# Fitting a nanobody to a Marinitoga DUF1667 protein

This site on a DUF1667 domain-containing protein from Marinitoga poses a mixed chemical problem. Leucines and isoleucines lie among charged side chains, across a helical stretch and a neighbouring loop. A binder must cover greasy surface while compensating any polar groups it strips of water.

Target sequence: MSSSQNLVKELTCVRCPLGCKVRIEYTEELEVIDVAGNKCPRGREYAIQEISDPHRILVTSVKVKNGKYPLASIKTTEAIPLRLFDEAMRIIEKLEIEAPVKMGDIIIENFLDTGANLIVTRSIERL

Starting nanobody: DVQLVESGGGLVQPGGSLRLSCAASESIASLSLVAWYRQGPGEQRELVAVILSNGGTVYADSVKGRFTISRDNAKNMVYLLMSNLRPEDTAVYYCNRVSYRPWGQGTQVTVSS

The predicted pose of the binder on its target:
Amino acid sequence: MSSSQNLVKELTCVRCPLGCKVRIEYTEELEVIDVAGNKCPRGREYAIQEISDPHRILVTSVKVKNGKYPLASIKTTEAIPLRLFDEAMRIIEKLEIEAPVKMGDIIIENFLDTGANLIVTRSIERL
Amino acid sequence: DVQLVESGGGLVQPGGSLRLSCAASESIASLSLVAWYRQGPGEQRELVAVILSNGGTVYADSVKGRFTISRDNAKNMVYLLMSNLRPEDTAVYYCNRVSYRPWGQGTQVTVSS
């Protein structure tokens, strides 16, 4: 490798209703050099976050004790850093909640200090 | 931000016991979780045990039945009681609220005959 080069990525912003195309230029060390094409500040913020620390909503299942079904669907209430997903899954796979559960029930508040809650997305009745 | 400081490590013989302490700078009652991690020589850091704000616990399979995590909200302390220690438990042990926050110095546990 004879020289370092800037990297360029094009993204479609999901925070704008019209889906602005945003071009971001950054270094191999993930330092932002330029952001263009955004029509509002949220497009710039989205592009910077997506390069450096992408966030996603975690959607998965958790074991249910004494329920009509053995698993309940669950999600985080907000997007959380993708880098936390492995840790989140290790905790969730060992977790068991007691039926009955109702849609919207909070399993863990402020999950992994992200500000997001882990909630049930399907009600499950007790056996 | 809450600071967590590990202590209680040392040299112990196989089969021995050791209790690690995690001292918090602020009340732990409101923390969603506190976890112990460890990193052995040349290994990646791994989750060992978790205690949730509601008292629930989660353990790695490699330590289940031998280690016990507990909390004392009045003292702002989290403990890891390690029993029946093995050479494979030799590592630097860290407590943290989540893996993405800065790690402390850790406390060395060495299990050797």

All structures and outcomes here are computational predictions, with no binding measurements behind them. Numbering is sequential along each chain and follows no antibody scheme. Each mutant is built from and compared with the current lead, initially the starting nanobody. Mutations are always in the binder.

## Mutant 1

Problem: Predict the effect of Val98 to Asn and Tyr100 to Val, both in CDR3, on complex formation.

Solution: Complex formation is predicted to be favoured, and this becomes the current lead. Val98 lay against target Leu112 and Asp113; Asn98 meets target Leu84 and Leu112 and hydrogen-bonds to the latter's backbone. Val100 keeps tyrosine's packing against target Arg83 and Leu84 but loses its bond to the Asp113 backbone. An amide plausibly suits the exposed loop backbone, though neither mutation can be credited alone.

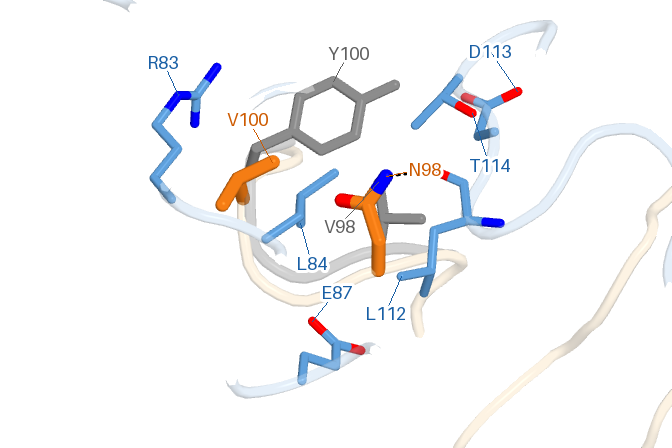
Val98 to Asn and Tyr100 to Val near target Arg83, Leu84, Leu112 and Asp113, with old side chains gray, new ones orange and target residues blue. These views use one predicted model apiece and draw its polar contacts as dashes; the description keeps to bonds found in a majority of the models.

## Mutant 2

Problem: Could you say whether the binder attaches better after Leu33 to Gly in CDR1 and Asn98 to His?

Solution: No, it is predicted to attach far less well. Both original residues touched target Leu112, and the mutant has no reliable placement. Glycine may leave a gap, while histidine may crowd the site.

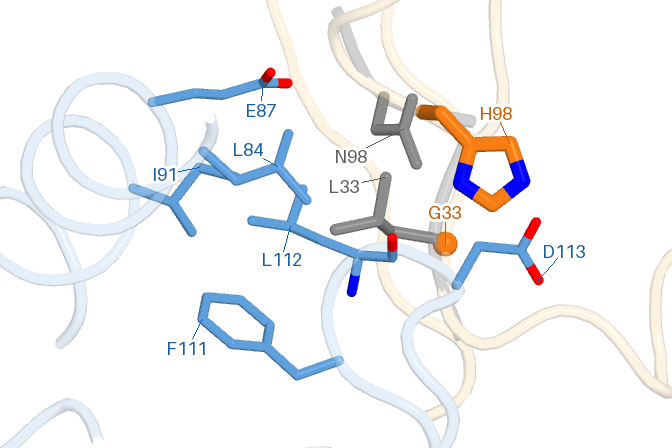
Leu33 to Gly and Asn98 to His, overlaid on the lead's pose near target Leu84 and Leu112.

## Mutant 3

Problem: Do Asn98 to Gly and Val100 to Ser strengthen the binder's hold?

Solution: No, predicted binding gets weaker. Gly98 only grazes target Glu87 and Leu112. Ser100 takes over bonding to the Leu112 backbone but abandons target Arg83 and Leu84, and binder Ser32 stops packing against target Asn110. The replacement bond apparently cannot repay the lost packing.

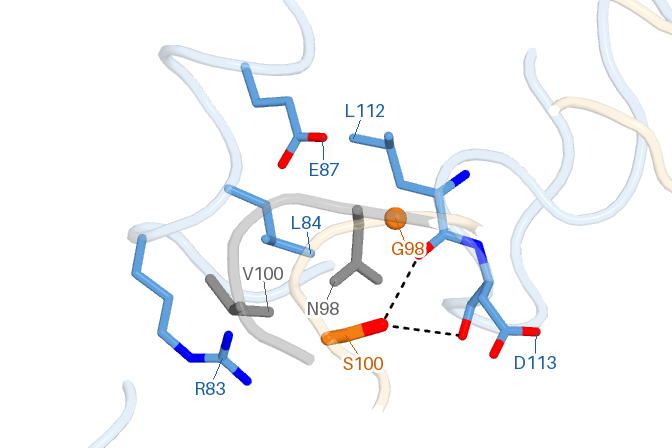
Asn98 to Gly and Val100 to Ser near target Arg83, Leu84 and Leu112.

## Mutant 4

Problem: Is the CDR1 variant Leu31 to Arg predicted to bind more strongly?

Solution: Yes, stronger binding is predicted, and it becomes the current lead. Leu31 had no lasting contact, and Arg31 merely brushes target Asn110. Binder Ser53 and Asn54 gain hydrogen bonds to the backbones of target Glu109 and Ile107, respectively, while binder Ser32 loses its Asn110 contacts. The benefit may therefore be indirect.

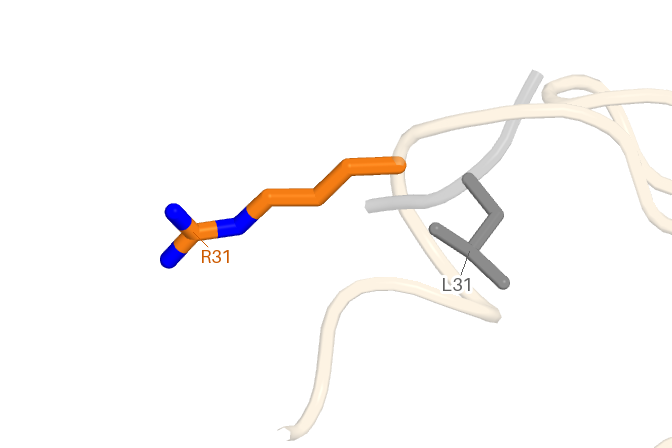
Leu31 to Arg, with no target residue near enough to draw.

## Mutant 5

Problem: Is binding gained or reduced with Arg97 to Lys in CDR3?

Solution: Greatly reduced, the prediction says. Arg97 rested against target Asp113 in a salt bridge; with lysine, no dependable complex emerges. Since the charge is preserved, arginine's reach or its flat, multiply hydrogen-bonding tip probably matters.

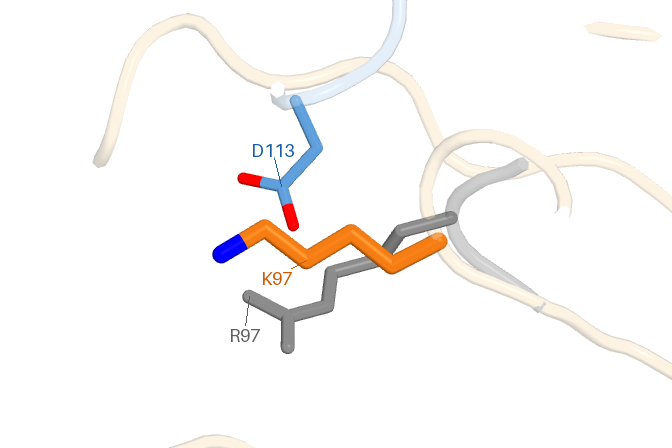
Arg97 to Lys, overlaid on the lead's pose beside target Asp113.

## Mutant 6

Problem: Predict how Ser53 to Gly in CDR2 and Val100 to Ala affect complex formation.

Solution: It is predicted to be disfavoured. Gly53 loses the bond to target Glu109's backbone, and binder Asn54 releases target Ile107. Ala100 still reaches target Leu84 but no longer Arg83. Either shortened side chain could be responsible.

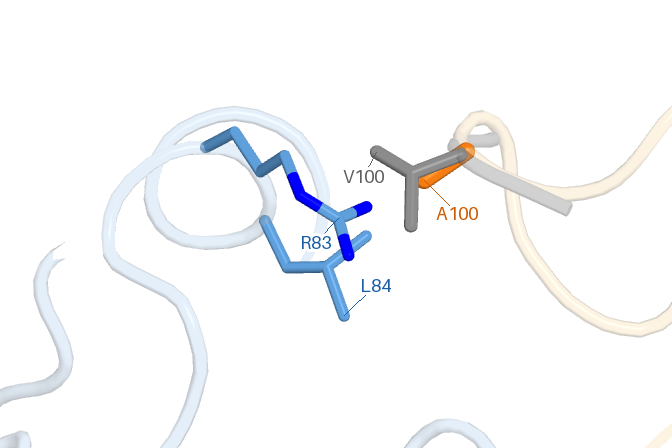
Val100 to Ala beside target Arg83 and Leu84.

## Mutant 7

Problem: Could you say whether Arg31 to Tyr with Ser53 to Asp improves attachment?

Solution: No, modelled attachment is far poorer, with no convincing arrangement. Arg31 only skimmed target Asn110, whereas Ser53 bonded to target Glu109's backbone. Aspartate might be repelled by that glutamate, though tyrosine's share is unknown.

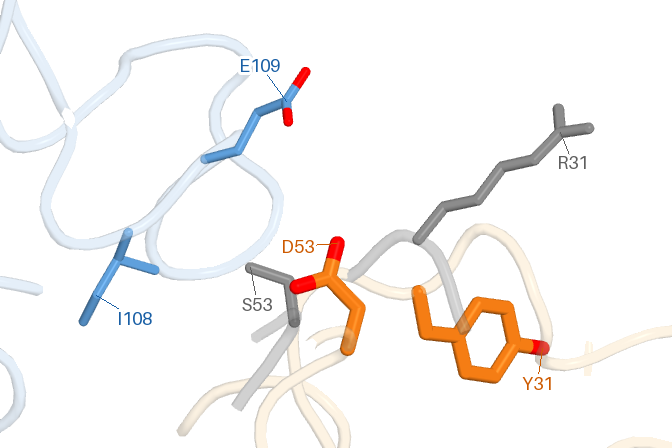
Arg31 to Tyr and Ser53 to Asp, with target Ile108 and Glu109.

## Mutant 8

Problem: Do Arg31 to Ser and, in CDR3, Arg101 to Ala strengthen the hold?

Solution: No, computed binding gets much weaker, and the binder's position becomes uncertain. Alanine cannot reproduce Arg101's salt bridge to target Asp113. That is a plausible cause, but Arg31 helped earlier despite minimal contact, so both losses may count.

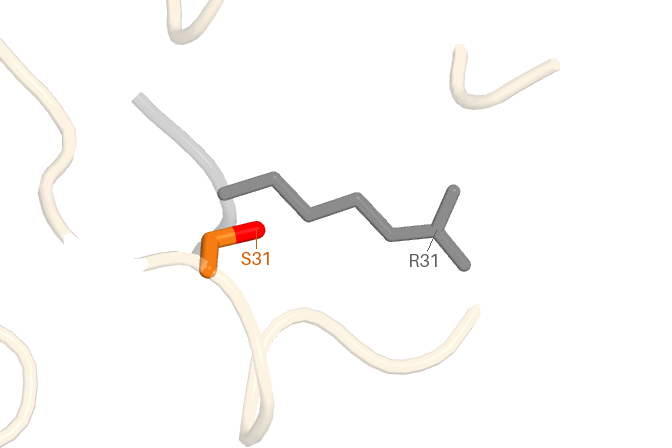
Arg31 to Ser, with no target residue within drawing range.

## Mutant 9

Problem: Is the variant with Ser32 to Gly in CDR1 and Ser99 to Gly in CDR3 predicted to bind more strongly?

Solution: No, it is expected to bind far more weakly, and it docks unconvincingly. Ser32 touched target Asp113, while Ser99 hydrogen-bonded to target Glu87 through both backbone and side chain. Glycines remove the hydroxyls and may loosen both loops.

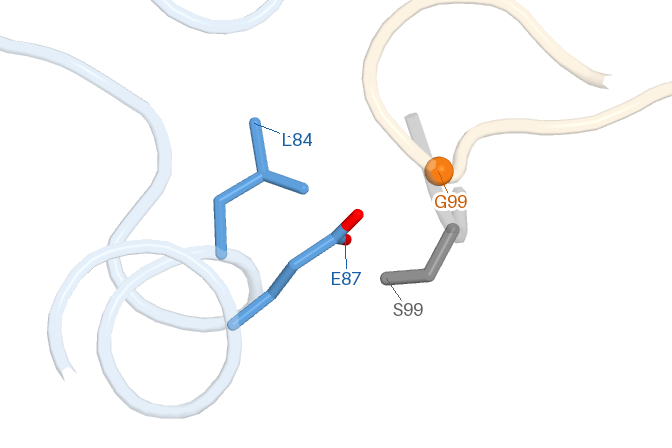
Ser99 to Gly, overlaid on the lead's pose near target Leu84 and Glu87.

## Mutant 10

Problem: Is binding gained or reduced with Ser32 to Glu?

Solution: Predicted binding is sharply reduced, leaving no trustworthy placement. The small serine sat against target Asp113, so a longer, negative side chain probably brings crowding, repulsion or both.

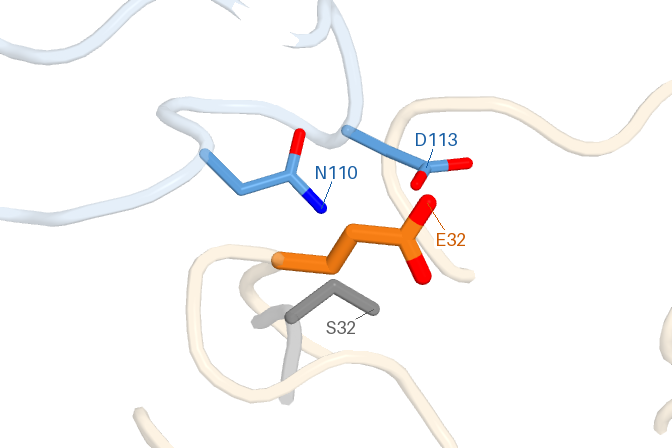
Ser32 to Glu, overlaid on the lead's pose near target Asn110 and Asp113.

## Mutant 11

Problem: Predict the effect of Ser99 to Asn on complex formation.

Solution: It is predicted to be strongly disfavoured, with no settled binding mode. Asparagine is also polar, but its longer amide probably cannot match the geometry of serine's hydrogen bonding to target Glu87.

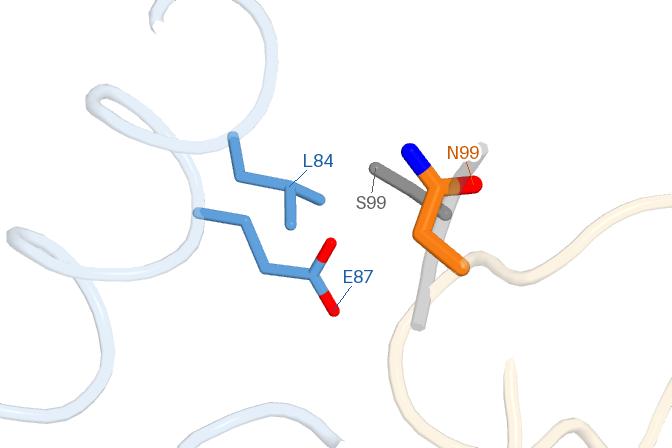
Ser99 to Asn, overlaid on the lead's pose near target Leu84 and Glu87.

## Mutant 12

Problem: Could you say whether the binder attaches better after Leu52 to Phe in CDR2 and Val100 to Arg?

Solution: No, it is expected to attach much less well and cannot be placed reliably. Leu52 lay against target Ile108, and Val100 against target Arg83 and Leu84. Arginine beside Arg83 could be repelled, although the bulkier phenylalanine may contribute.

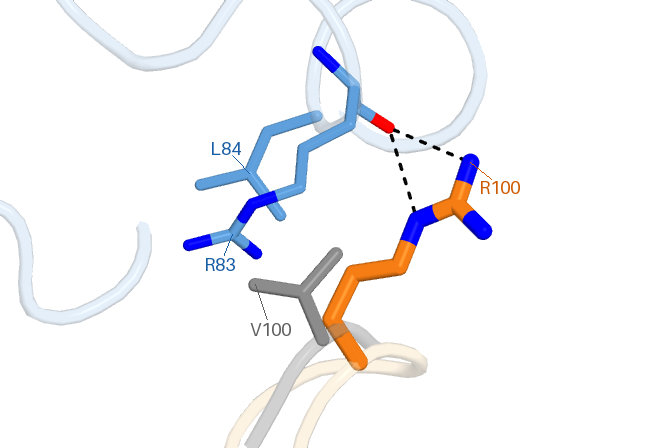
Val100 to Arg beside target Arg83 and Leu84.

## Mutant 13

Problem: Does Asn98 to Phe strengthen the binder's hold?

Solution: No, predicted binding gets far weaker, without a credible complex. Phenylalanine might seem suited to target Leu84 and Leu112, but its ring cannot make asparagine's bond to the Leu112 backbone and is probably too large.

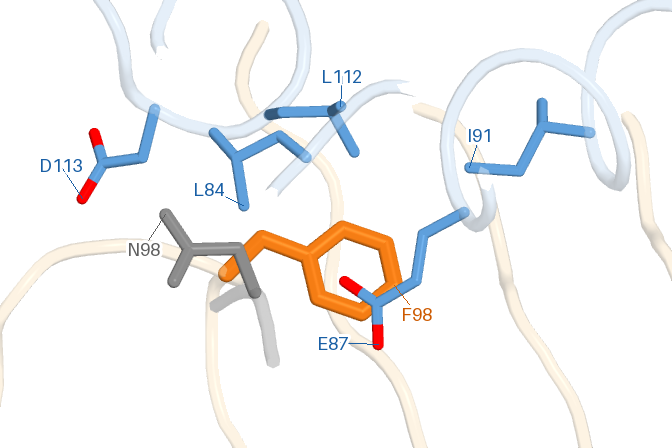
Asn98 to Phe among target Leu84, Glu87, Ile91 and Leu112.

## Mutant 14

Problem: Is the variant with Ser99 to Ile and Val100 to Gly predicted to bind more strongly?

Solution: No, it appears far weaker in the prediction. Ile99 keeps its backbone bond to target Glu87 but replaces the hydroxyl's bond with packing, likely a poor trade beside a carboxylate. Gly100 scarcely reaches target Arg83 and Leu84, which valine covered. Both changes may hurt.

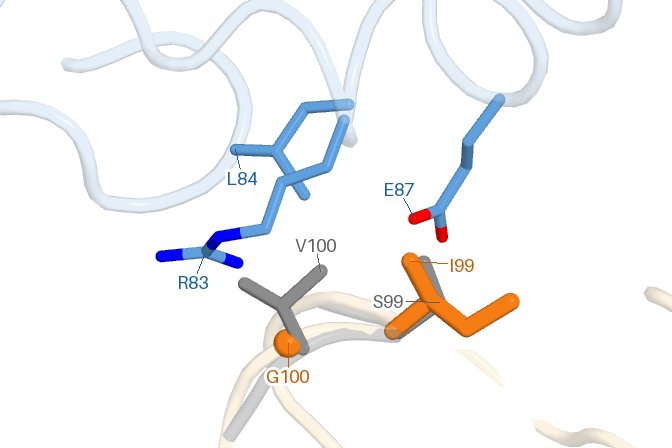
Ser99 to Ile and Val100 to Gly near target Arg83, Leu84 and Glu87.

## Mutant 15

Problem: Is binding gained or reduced with Arg31 to Leu and Leu33 to Val?

Solution: Modelled binding is greatly reduced, and no clear docking emerges. Leu31 reverses an earlier gain, while the shorter Val33 may fail to reach target Leu112 as leucine did. Their effects cannot be separated.

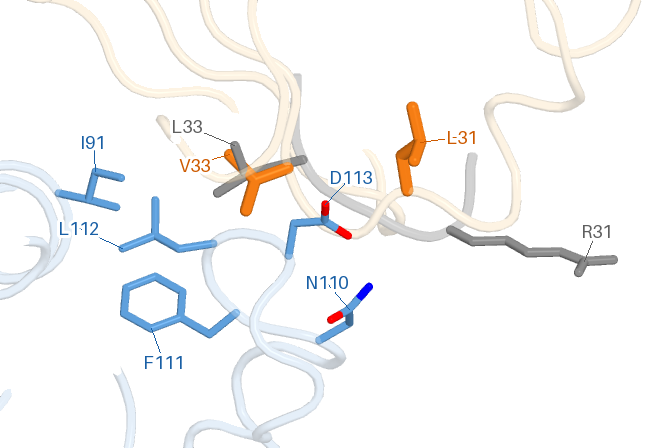
Arg31 to Leu and Leu33 to Val, overlaid on the lead's pose near target Asn110 and Leu112.

## Mutant 16

Problem: Predict how Leu33 to His and, in CDR2, Gly56 to Ile affect complex formation.

Solution: It is predicted to be favoured, and this becomes the current lead. His33 retains packing against target Leu112, hydrogen-bonds to its backbone and also meets target Asp113. Ile56 grazes target Leu95 where glycine had no lasting contact, and binder Leu52 gains target Ile91. Histidine's polar ring plausibly suits this loop, but neither mutation is tested alone.

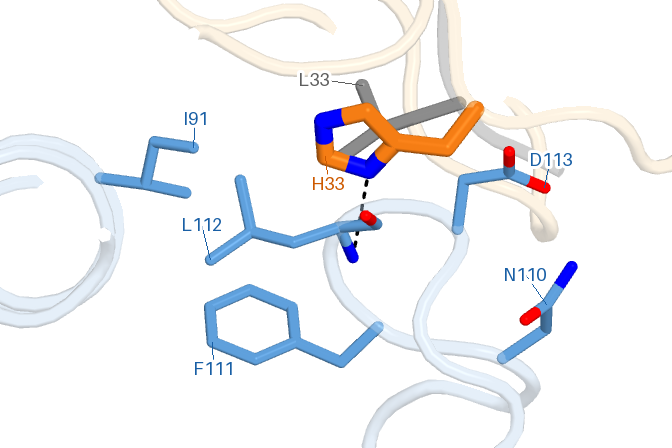
Leu33 to His near target Asn110, Phe111, Leu112 and Asp113.

## Mutant 17

Problem: Could you say whether Leu52 to Phe with Asn98 to Val improves attachment?

Solution: No, it is predicted to attach less well. Phe52 keeps leucine's contacts with target Ile91 and Ile108. Val98 still touches target Leu112 but loses the backbone bond and target Leu84. Binder His33 trades Leu112 for target Ile108 and the backbones of Glu109 and Asn110, while binder Ser53 releases Glu109. Poorer anchoring at Leu112 may explain the decline.

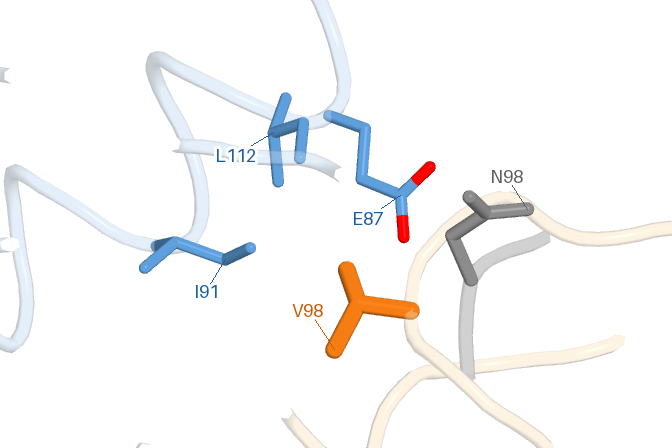
Asn98 to Val near target Glu87, Ile91 and Leu112, with the lead overlaid on the mutant's pose.

## Mutant 18

Problem: Do Leu52 to Gly and Asn98 to Leu strengthen the hold?

Solution: No, computed binding gets much weaker, with no dependable placement. Glycine removes the side chain covering target Ile91 and Ile108, and leucine lacks the amide that bonded to target Leu112's backbone. Either loss could matter.

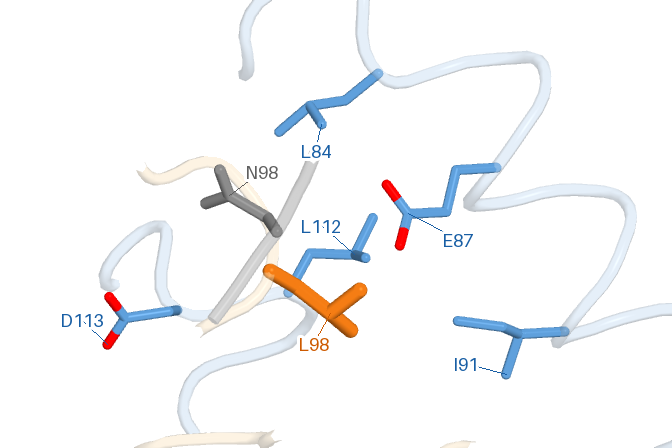
Asn98 to Leu, overlaid on the lead's pose near target Leu84 and Leu112.

## What this target wants

The best design is mutant 16, carrying Leu31 to Arg, Leu33 to His, Gly56 to Ile, Val98 to Asn and Tyr100 to Val. It is predicted to bind far better than the start, with moderate confidence in the interface.

Final sequence: DVQLVESGGGLVQPGGSLRLSCAASESIASRSHVAWYRQGPGEQRELVAVILSNGITVYADSVKGRFTISRDNAKNMVYLLMSNLRPEDTAVYYCNRNSVRPWGQGTQVTVSS

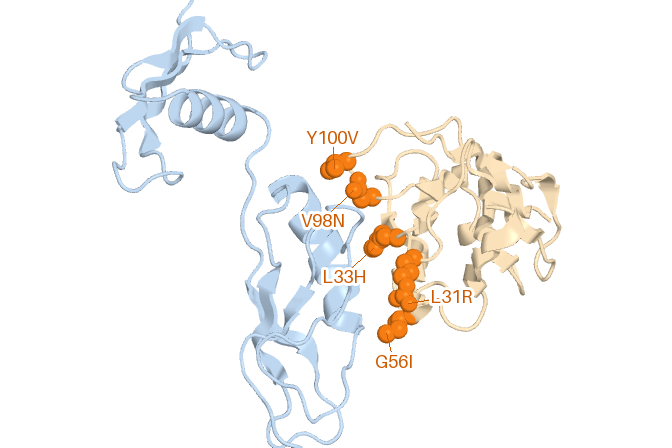
The final complex, with the target pale blue, the binder pale orange and side chains that differ from the start as orange spheres.

The predictions favour compact polar side chains that bond to the target loop's backbone: binder His33 and Asn98 at Leu112, and binder Ser53 at Glu109. They also favour partners for the target's charges: binder Arg97 and Arg101 for Asp113, Tyr37 and Ser99 for Glu87, and Asp61 for Lys94.

Aliphatic side chains supply the cover. Binder Leu47, Val50, Leu52 and Val58 gather around target Ile91, and binder Val100 rests on target Arg83 and Leu84. Binder Arg31 is favoured too, apparently indirectly.

In the binder, the predictions argue most directly against glutamate at 32, lysine at 97, phenylalanine at 98 and asparagine at 99. The double mutants also suggest avoiding glycine in place of a contacting side chain, and avoiding like charges beside target Arg83 or Glu109.